# Editing a minibinder against a cyanobacterial low-complexity protein

The target is a low-complexity protein from Cyanobacteriota, or possibly one domain of it.

Target sequence: MHAYTRYSLDLLTQNYSRGQIQFHHLDLRHVSLEGIKLPFVEFIDCNLSGLNLSGAFMPGGVFTHSILRKSKLNWANLIGSDFFRADLSGAQLNRALLSGAKLTGIKLQGAVLREAVLSGSDLRGANLKQACLRGANLSHANLQGADLREADLTNADLDGANLIGAMMPDNTYMDYSFDMLPAGAE

Starting binder: DEATRKIEELAQRLLPVVLATAPDDALLRRATNEFLDEFARENPGFRVLDEVIAPGLVALRVKMGETRFHVAVNAKGEIYIFNLGPGRSSDD

Computed backbone of the complex, before any changes:
């Protein structure tokens, strides 16, 4: 068990501008980072619960093993980011941009991802129980072994997604690929 | 300084590439990689360390000589450049 270091917005931005991109064991709970621009920043094993990252610009960001429970990430640019085994339970991710993100083992139970862009993301073994994915773009996502029980996939785009081994919203088990069409059909 | 000026040139020249190709991910990726190869040939000491390329966005970690930068250009015409100094990142 490791203690977290309490951080402020000013200290974070100062250290980032001095070339520090990797931050371990920070406590940024309830800090507002709305609209912050931190491309490739790495928050590793940090407590970010309740953090407001709405509209943040963090492509290539790393959040491995970080806690982001009930955080706000609406409209955040997280393209190509890494959330390996991060906990985003109950987080808000409406219209977040997560194309190509590494989301293996992520916890998203009860998260709200309306119209989020998750195309080409790696969601293997993700916990998406009770997540709202209405209108989300999951095209070509790897959902192998994901838990989608009670998720709302209304109007979600699953073209080319790999659902082998996923638990589906109706509690059925998917044992074949959902992708029956060639990528880029014409 | 000279490294910063070169990276500002990189971003300014990359912007029209992004604006022209952004809706087409495959085209944006190809055009961006071709541009980066050309820029590297023009500028000894320039290296791409990491890249995120997606519709409407190119974000790069680069070096120019000993100096590290994060650069991003988007389809709204916005350019972001962060000078991170010489090899101070803990991930290096």
């Amino acid at each position: 068990m490791h203690a977290y270091t309490r951080y402020s917005l000013d200290l974070l931005t100062q250290n980032y501008s001095r070339g520090q991109i990797q931050f371990h064991h920070l406590d940024l709970r309830h800090v507002s980072l709305e609209g912050i621009k931190l491309p490739f920043v790495e928050f590793i094993d940090c407590n970010l619960s309740g953090l407001n990252l709405s509209g943040a610009f963090m492509p290539g960001g790393v959040f491995t093993h970080s806690i982001l429970r009930k955080s706000k990430l609406n409209w955040a640019n997280l393209i190509g980011s890494d959330f390996f085994r991060a906990d985003l339970s109950g987080a808000q991710l409406n219209r977040a941009l997560l194309s190509g993100a590494k989301l293996t083992g992520i916890k998203l139970q009860g998260a709200v991802l309306r119209e989020a862009v998750l195309s080409g993301s790696d969601l293997r073994g993700a916990n998406l129980k009770q997540a709202c994915l209405r209108g989300a773009n999951l095209s070509h996502a790897n959902l192998q072994g994901a838990d989608l029980r009670e998720a709302d996939l209304t109007n979600a785009d699953l073209d080319g997604a790999n659902l082998i081994g996923a638990m589906m919203p109706d509690n059925t088990y998917m044992d074949y690929s959902f992708d029956m069409l060639p990528a880029g059909a014409e | 300084d000279e490294a910063t000026r070169k990276i500002e040139e990189l971003a300014q020249r990359l912007l029209p590439v992004v604006l022209a190709t952004a809706p087409d991910d495959a085209l944006l990726r190809r055009a961006t990689n071709e541009f980066l190869d050309e820029f590297a040939r023009e500028n000894p000491g320039f290296r791409v360390l990491d890249e995120v390329i997606a519709p409407g966005l190119v974000a790069l970690r680069v070096k120019m000589g000993e100096t590290r930068f994060h650069v991003a250009v988007n389809a709204k015409g916005e350019i972001y450049i962060f000078n991170l100094g010489p090899g101070r990142s803990s991930d290096d």

No experiment stands behind the structures or binding outcomes described here; all are computed predictions.

## Trial 1: D50R + H70R + Y80F

Problem: Binder D50 touches target F40, and binder Y80 meets target K37 and F57. Binder H70 sits against target Y16, I21, P39 and F40, hydrogen-bonding to Y16 and the P39 backbone. What happens when all three change?

Solution: Predicted affinity is lower, with no reliable bound structure, so the start remains the baseline. Arginine may fit poorly where the compact histidine ring sits, but no single edit can be blamed.

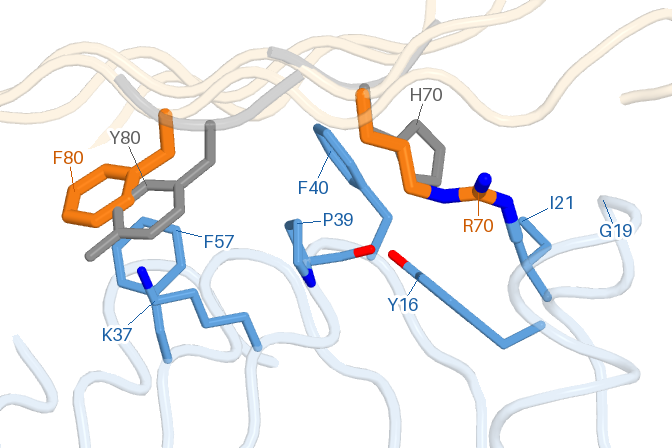
H70R and Y80F near target Y16, K37, P39 and F57, with old side chains gray, new ones orange and target residues blue. These views use one predicted model apiece and draw its polar contacts as dashes; some don't hold up in repeat predictions, and the text doesn't count them.

## Trial 2: L84T

Problem: L84, on the binder's fourth strand, rests against target Y16 and G19. How does threonine compare?

Solution: It comes out behind in the prediction, and its placement is uncertain. A shorter, more polar side chain probably covers the tyrosine ring less well.

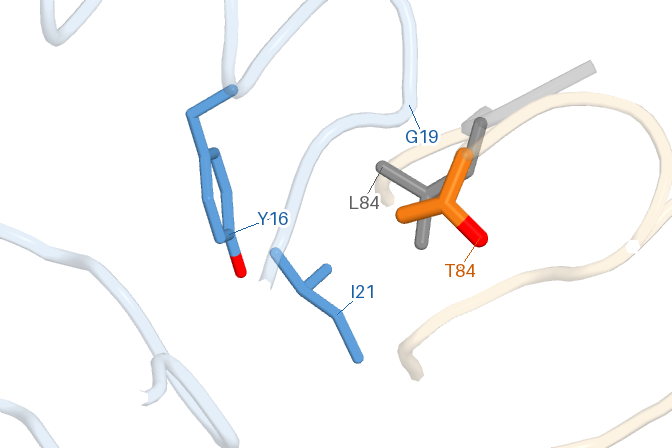
L84T beside target Y16, G19 and I21.

## Trial 3: D50R

Problem: D50, on the binder's first strand, lies against target F40. What does reversing its charge do alone?

Solution: The variant is predicted to bind more tightly and becomes the baseline. R50 keeps the contact with target F40 and reaches G60, hydrogen-bonding to its backbone. Arginine's length and hydrogen-bond donors likely explain the gain. The loss in trial 1 therefore seems to involve H70R, Y80F or both.

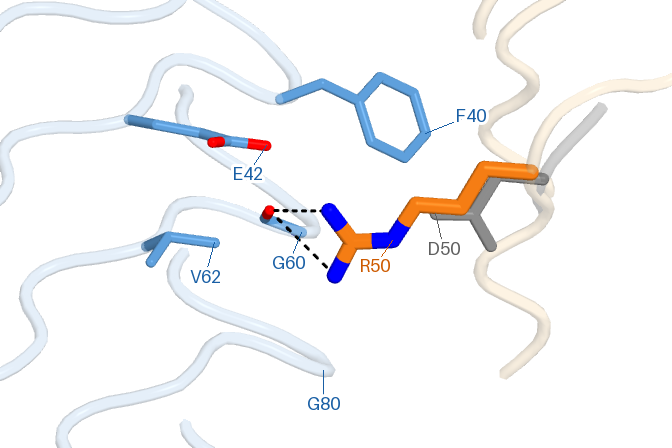
D50R among target F40, E42 and G60.

## Trial 4: R50A

Problem: Binder R50 now spans target F40 and G60. What follows if it is trimmed to alanine?

Solution: Predicted affinity is far lower, and no dependable complex emerges. A methyl group cannot donate the hydrogen bond to target G60 and presumably offers F40 little surface.

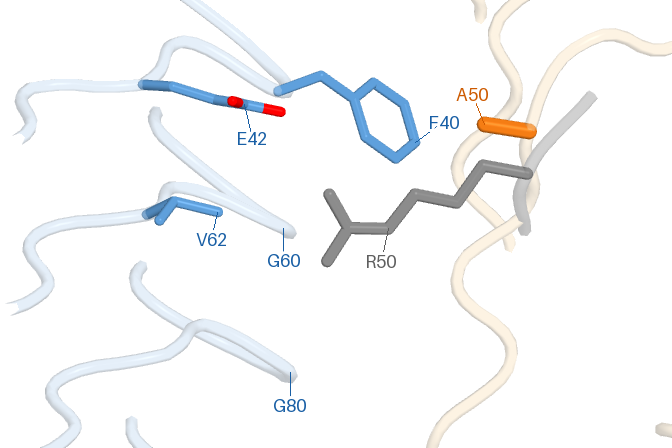
R50A with target F40, E42 and G60.

## Trial 5: A59G

Problem: A59, on the binder's second strand, nestles against target F40 and P59. What is the effect of removing its methyl group?

Solution: The design falls far behind in the prediction, without a clear binding arrangement. Glycine may leave a gap between the two target rings and also loosen the strand.

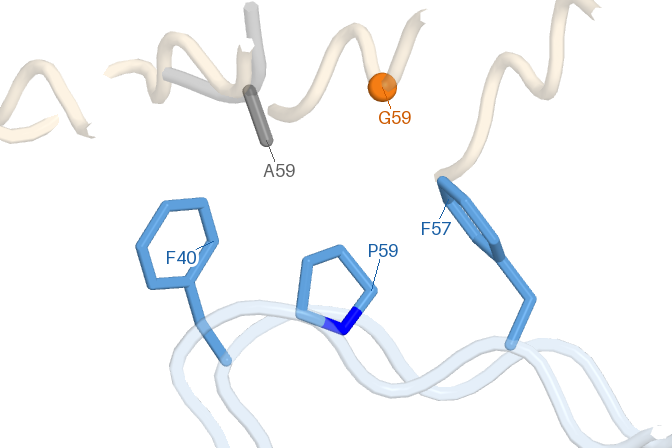
A59G facing target F40, F57 and P59.

## Trial 6: V52F

Problem: V52, on the binder's first strand, contacts the target's hydrophobic F40 and I79. How does phenylalanine fare there?

Solution: It is predicted to bind much more weakly. Its contacts cannot be read with confidence, but the ring is plausibly too large for the space valine fills.

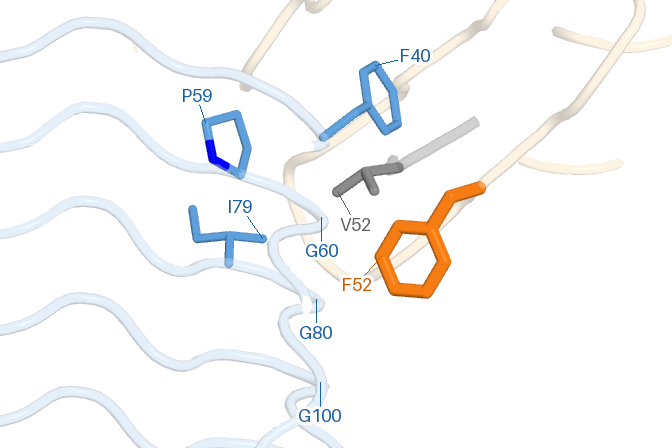
V52F near target F40, P59, I79 and G80.

## Trial 7: L84Y

Problem: In the baseline, binder L84 leans on target Y16. What happens when tyrosine is offered to tyrosine?

Solution: Predicted affinity is much lower, and the docking is unresolved. Since threonine also loses, the site seems to prefer leucine's intermediate size and wholly nonpolar surface.

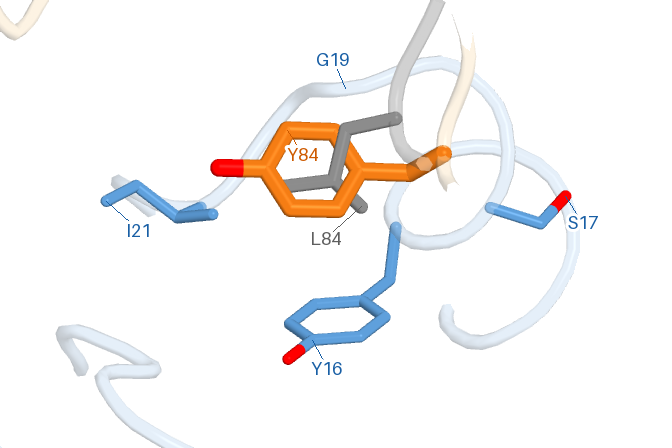
L84Y beside target Y16, S17, G19 and I21.

## Trial 8: R50F

Problem: Binder R50 lies along target F40 and hydrogen-bonds to the G60 backbone. How does an aromatic ring compare?

Solution: Phenylalanine comes out far behind in the prediction, with no trustworthy pose. Any stacking it might offer target F40 apparently cannot replace arginine's polar tip.

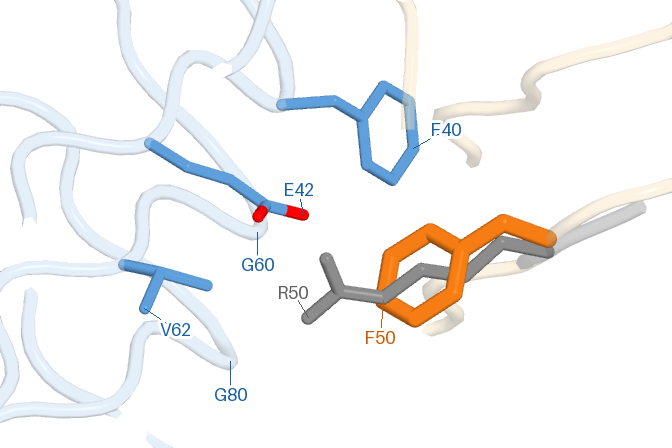
R50F laid onto the baseline's pose, near target F40, E42 and G60.

## Trial 9: A59T

Problem: Binder A59 touches target F40 and P59. What does threonine, a common residue in strands, do here?

Solution: The variant is predicted to bind far more weakly and cannot be placed reliably. Threonine may crowd the site or bury its hydroxyl. Taken with glycine, this suggests a space that closely fits a methyl group.

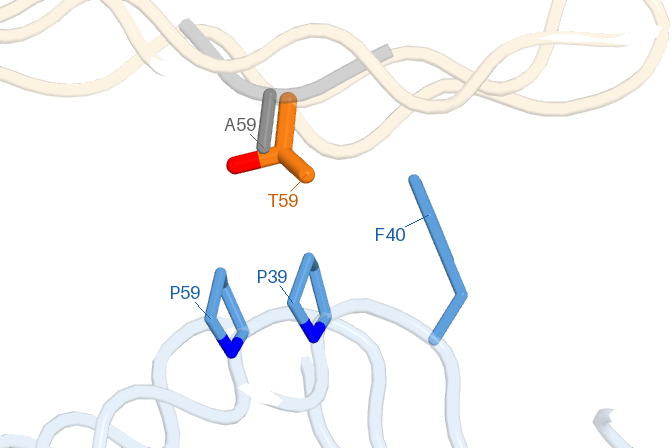
A59T facing target P39, F40 and P59.

## Trial 10: V52I + R61L + F82Q

Problem: Binder V52 meets target F40 and I79, binder R61 meets target I21 and F40, and binder F82 meets target K37 and P39. What comes of editing these three strands together?

Solution: Predicted affinity is far lower, and the bound geometry is uncertain. Extra bulk at 52, shorter reach at 61 or loss of the ring at 82 could each contribute; the trial cannot separate them.

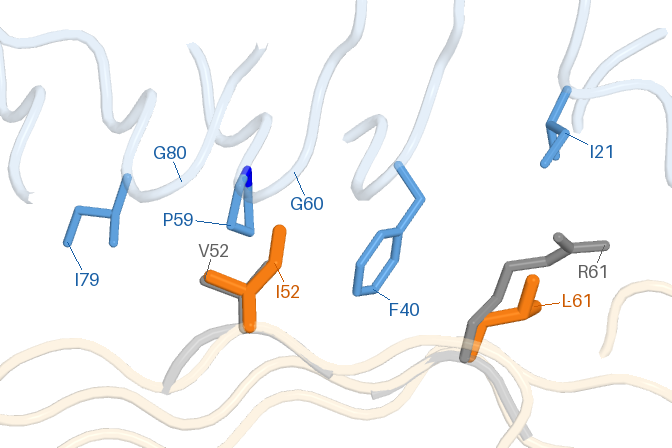
V52I and R61L laid onto the baseline's pose, near target I21, F40 and I79.

## Trial 11: R50L

Problem: Binder R50, which contacts target F40 and G60, has a hydrocarbon stem and a charged end. How does purely aliphatic leucine perform?

Solution: It lands far behind in the prediction, with no settled complex. Alanine, phenylalanine and leucine all lose heavily, and aspartate also trails arginine, so this position probably rewards reach combined with a positive, hydrogen-bonding tip.

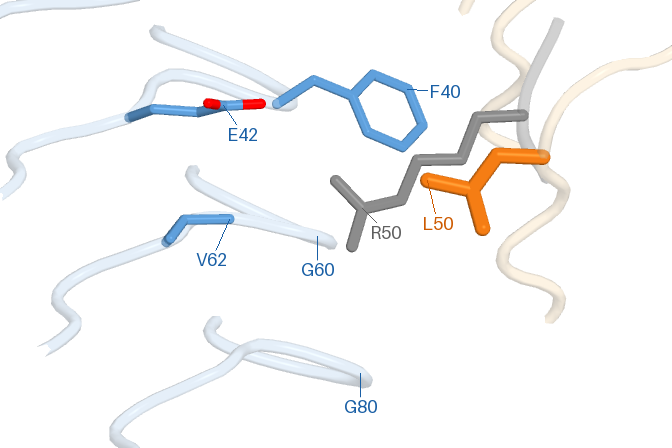
R50L among target F40, E42 and G60.

## Trial 12: R68S

Problem: R68, on the binder's third strand, touches target G19 and hydrogen-bonds to its backbone. What does shortening it to serine do?

Solution: The design is predicted to bind more weakly. S68 makes no lasting target contact, probably because it cannot reach that loop. Elsewhere, binder R50 gains a salt bridge with target E42 and loses its packing against G60. The baseline still carries only D50R.

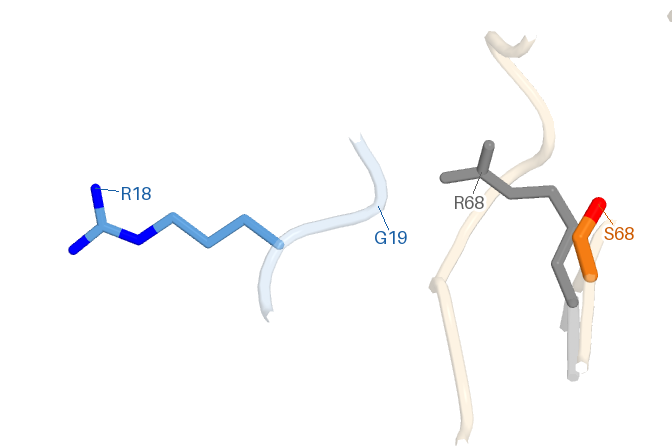
R68S beside target R18 and G19.

## Trial 13: E51K

Problem: E51, on the binder's first strand, has no consistent contact with the target. What does switching it to lysine do?

Solution: Predicted affinity is far higher, and E51K joins the baseline. K51 has no consistent target contact either, but other residues adjust. Binder R50 forms a salt bridge with target E42, binder L84 and target G19 share a backbone hydrogen bond, and binder D91 meets target I21. Binder R50 loses its packing against target G60, and binder R68 its hydrogen bond to target G19.

The charge reversal may improve the overall electrostatics or shift how the binder sits. The contacts do not fully explain so large a gain, since the same salt bridge appears in trial 12.

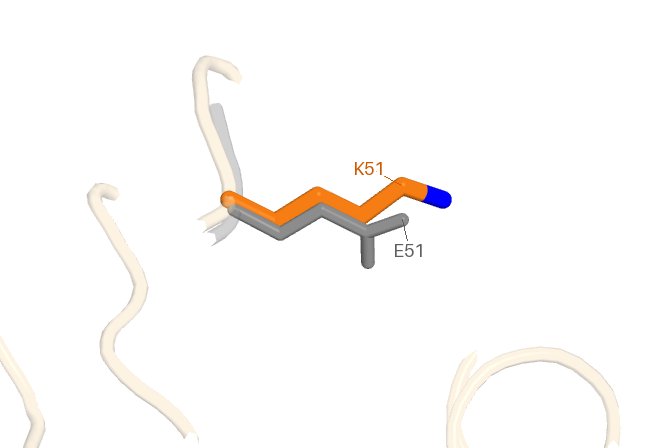
E51K, with no target residue near enough to be drawn.

## Trial 14: R29K

Problem: R29, on the binder's second helix, makes no persistent target contact. What follows from exchanging it for lysine?

Solution: Predicted affinity is about the same, and the baseline keeps arginine. K29 also stays out of the interface and preserves the charge, which likely explains the tie.

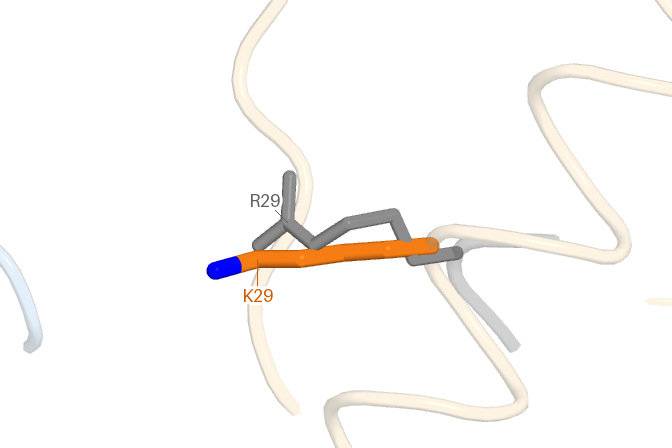
R29K, with no target residue within drawing range.

## Trial 15: P55N + Y80E + S90D

Problem: In the binder's loops, P55 has no regular target contact and S90 only grazes target Q22. Binder Y80, on the fourth strand, lies against target K37. How does the combination fare?

Solution: It comes out ahead in the prediction, and all three edits enter the baseline. Binder N55 reaches target I79, binder E80 adds a salt bridge while still resting against target K37, and binder D90 just brushes target Q22. Binder V52 also gains contact with target G80, while binder D91 leaves target I21. Pairing glutamate with lysine is a plausible source of the gain, but no edit is tested alone.

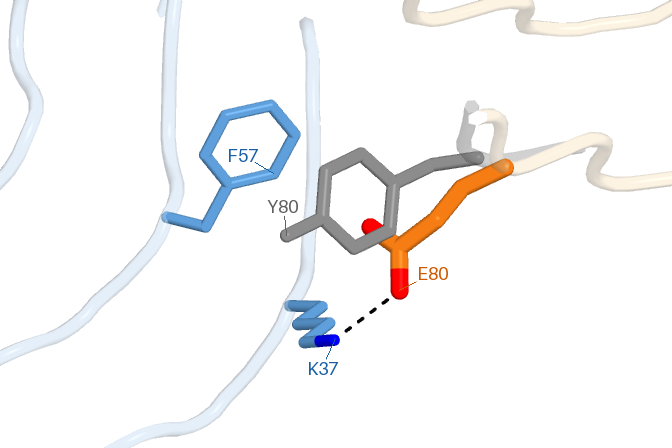
Y80E beside target K37 and F57.

## Trial 16: V52F + L60P + R61E

Problem: Binder V52 contacts target F40, I79 and G80. On the binder's second strand, L60 skims target F40, and R61 lies against target I21 and F40. What do a ring, a proline and a charge reversal do together?

Solution: The variant is predicted to bind far more weakly, with no credible docking, so the baseline stands. V52F alone is already costly in trial 6. Proline may also disrupt the strand's hydrogen bonding, and glutamate may cover the hydrophobic pair poorly, but their shares are unknown.

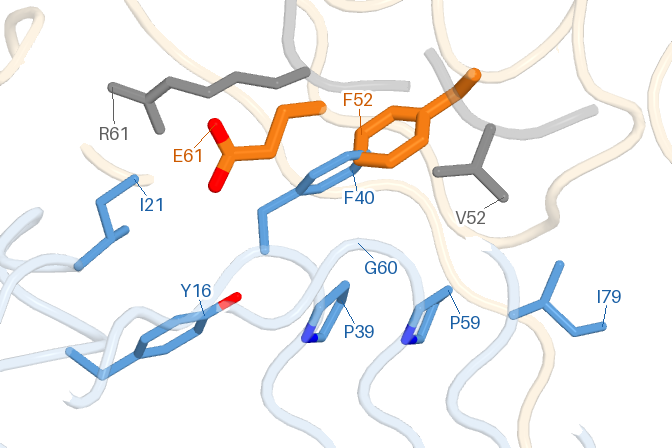
V52F and R61E laid onto the baseline's pose, near target I21, F40 and I79.

## The final design and what the target wants

The best design in the series carries D50R + E51K + P55N + Y80E + S90D. Its predicted affinity is far higher than the start's, and its interface is modelled with confidence.

Final binder: DEATRKIEELAQRLLPVVLATAPDDALLRRATNEFLDEFARENPGFRVLRKVIANGLVALRVKMGETRFHVAVNAKGEIEIFNLGPGRSDDD

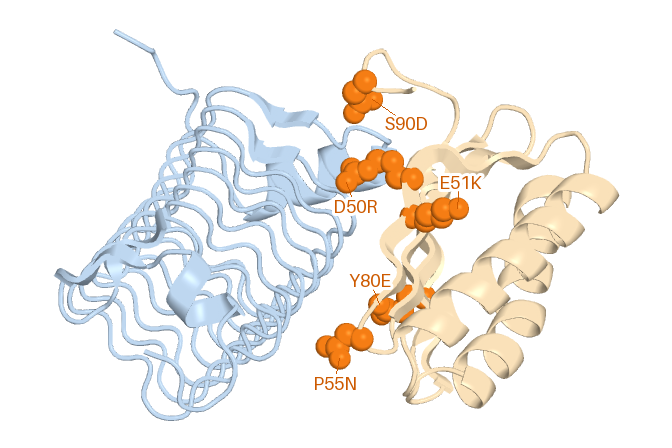
The final complex, with the target pale blue, the binder pale orange and side chains that differ from the start as orange spheres.

The predictions favor binder strands that lay closely fitted nonpolar side chains over target P39, F40, F57, P59 and I79. Size appears to matter: binder position 59 prefers alanine and 52 prefers valine to phenylalanine, while 84 prefers leucine against target Y16. Binder L57, R61, H70, A72 and F82 also cover this surface, with H70 adding hydrogen bonds, although none is tested alone.

Around that core, the predictions favor polar side chains that can reach a partner. Binder R50 finds target E42 and the G60 backbone, and arginine beats serine at binder position 68, near target G19. Binder E80 pairs with target K37, though its support comes only from a combined trial. Lysine is strongly favored over glutamate at binder position 51, even without direct contact.

In the binder, the predictions argue against nonpolar residues at 50, a bulky ring at 52, glycine or threonine at 59, and threonine or tyrosine at 84.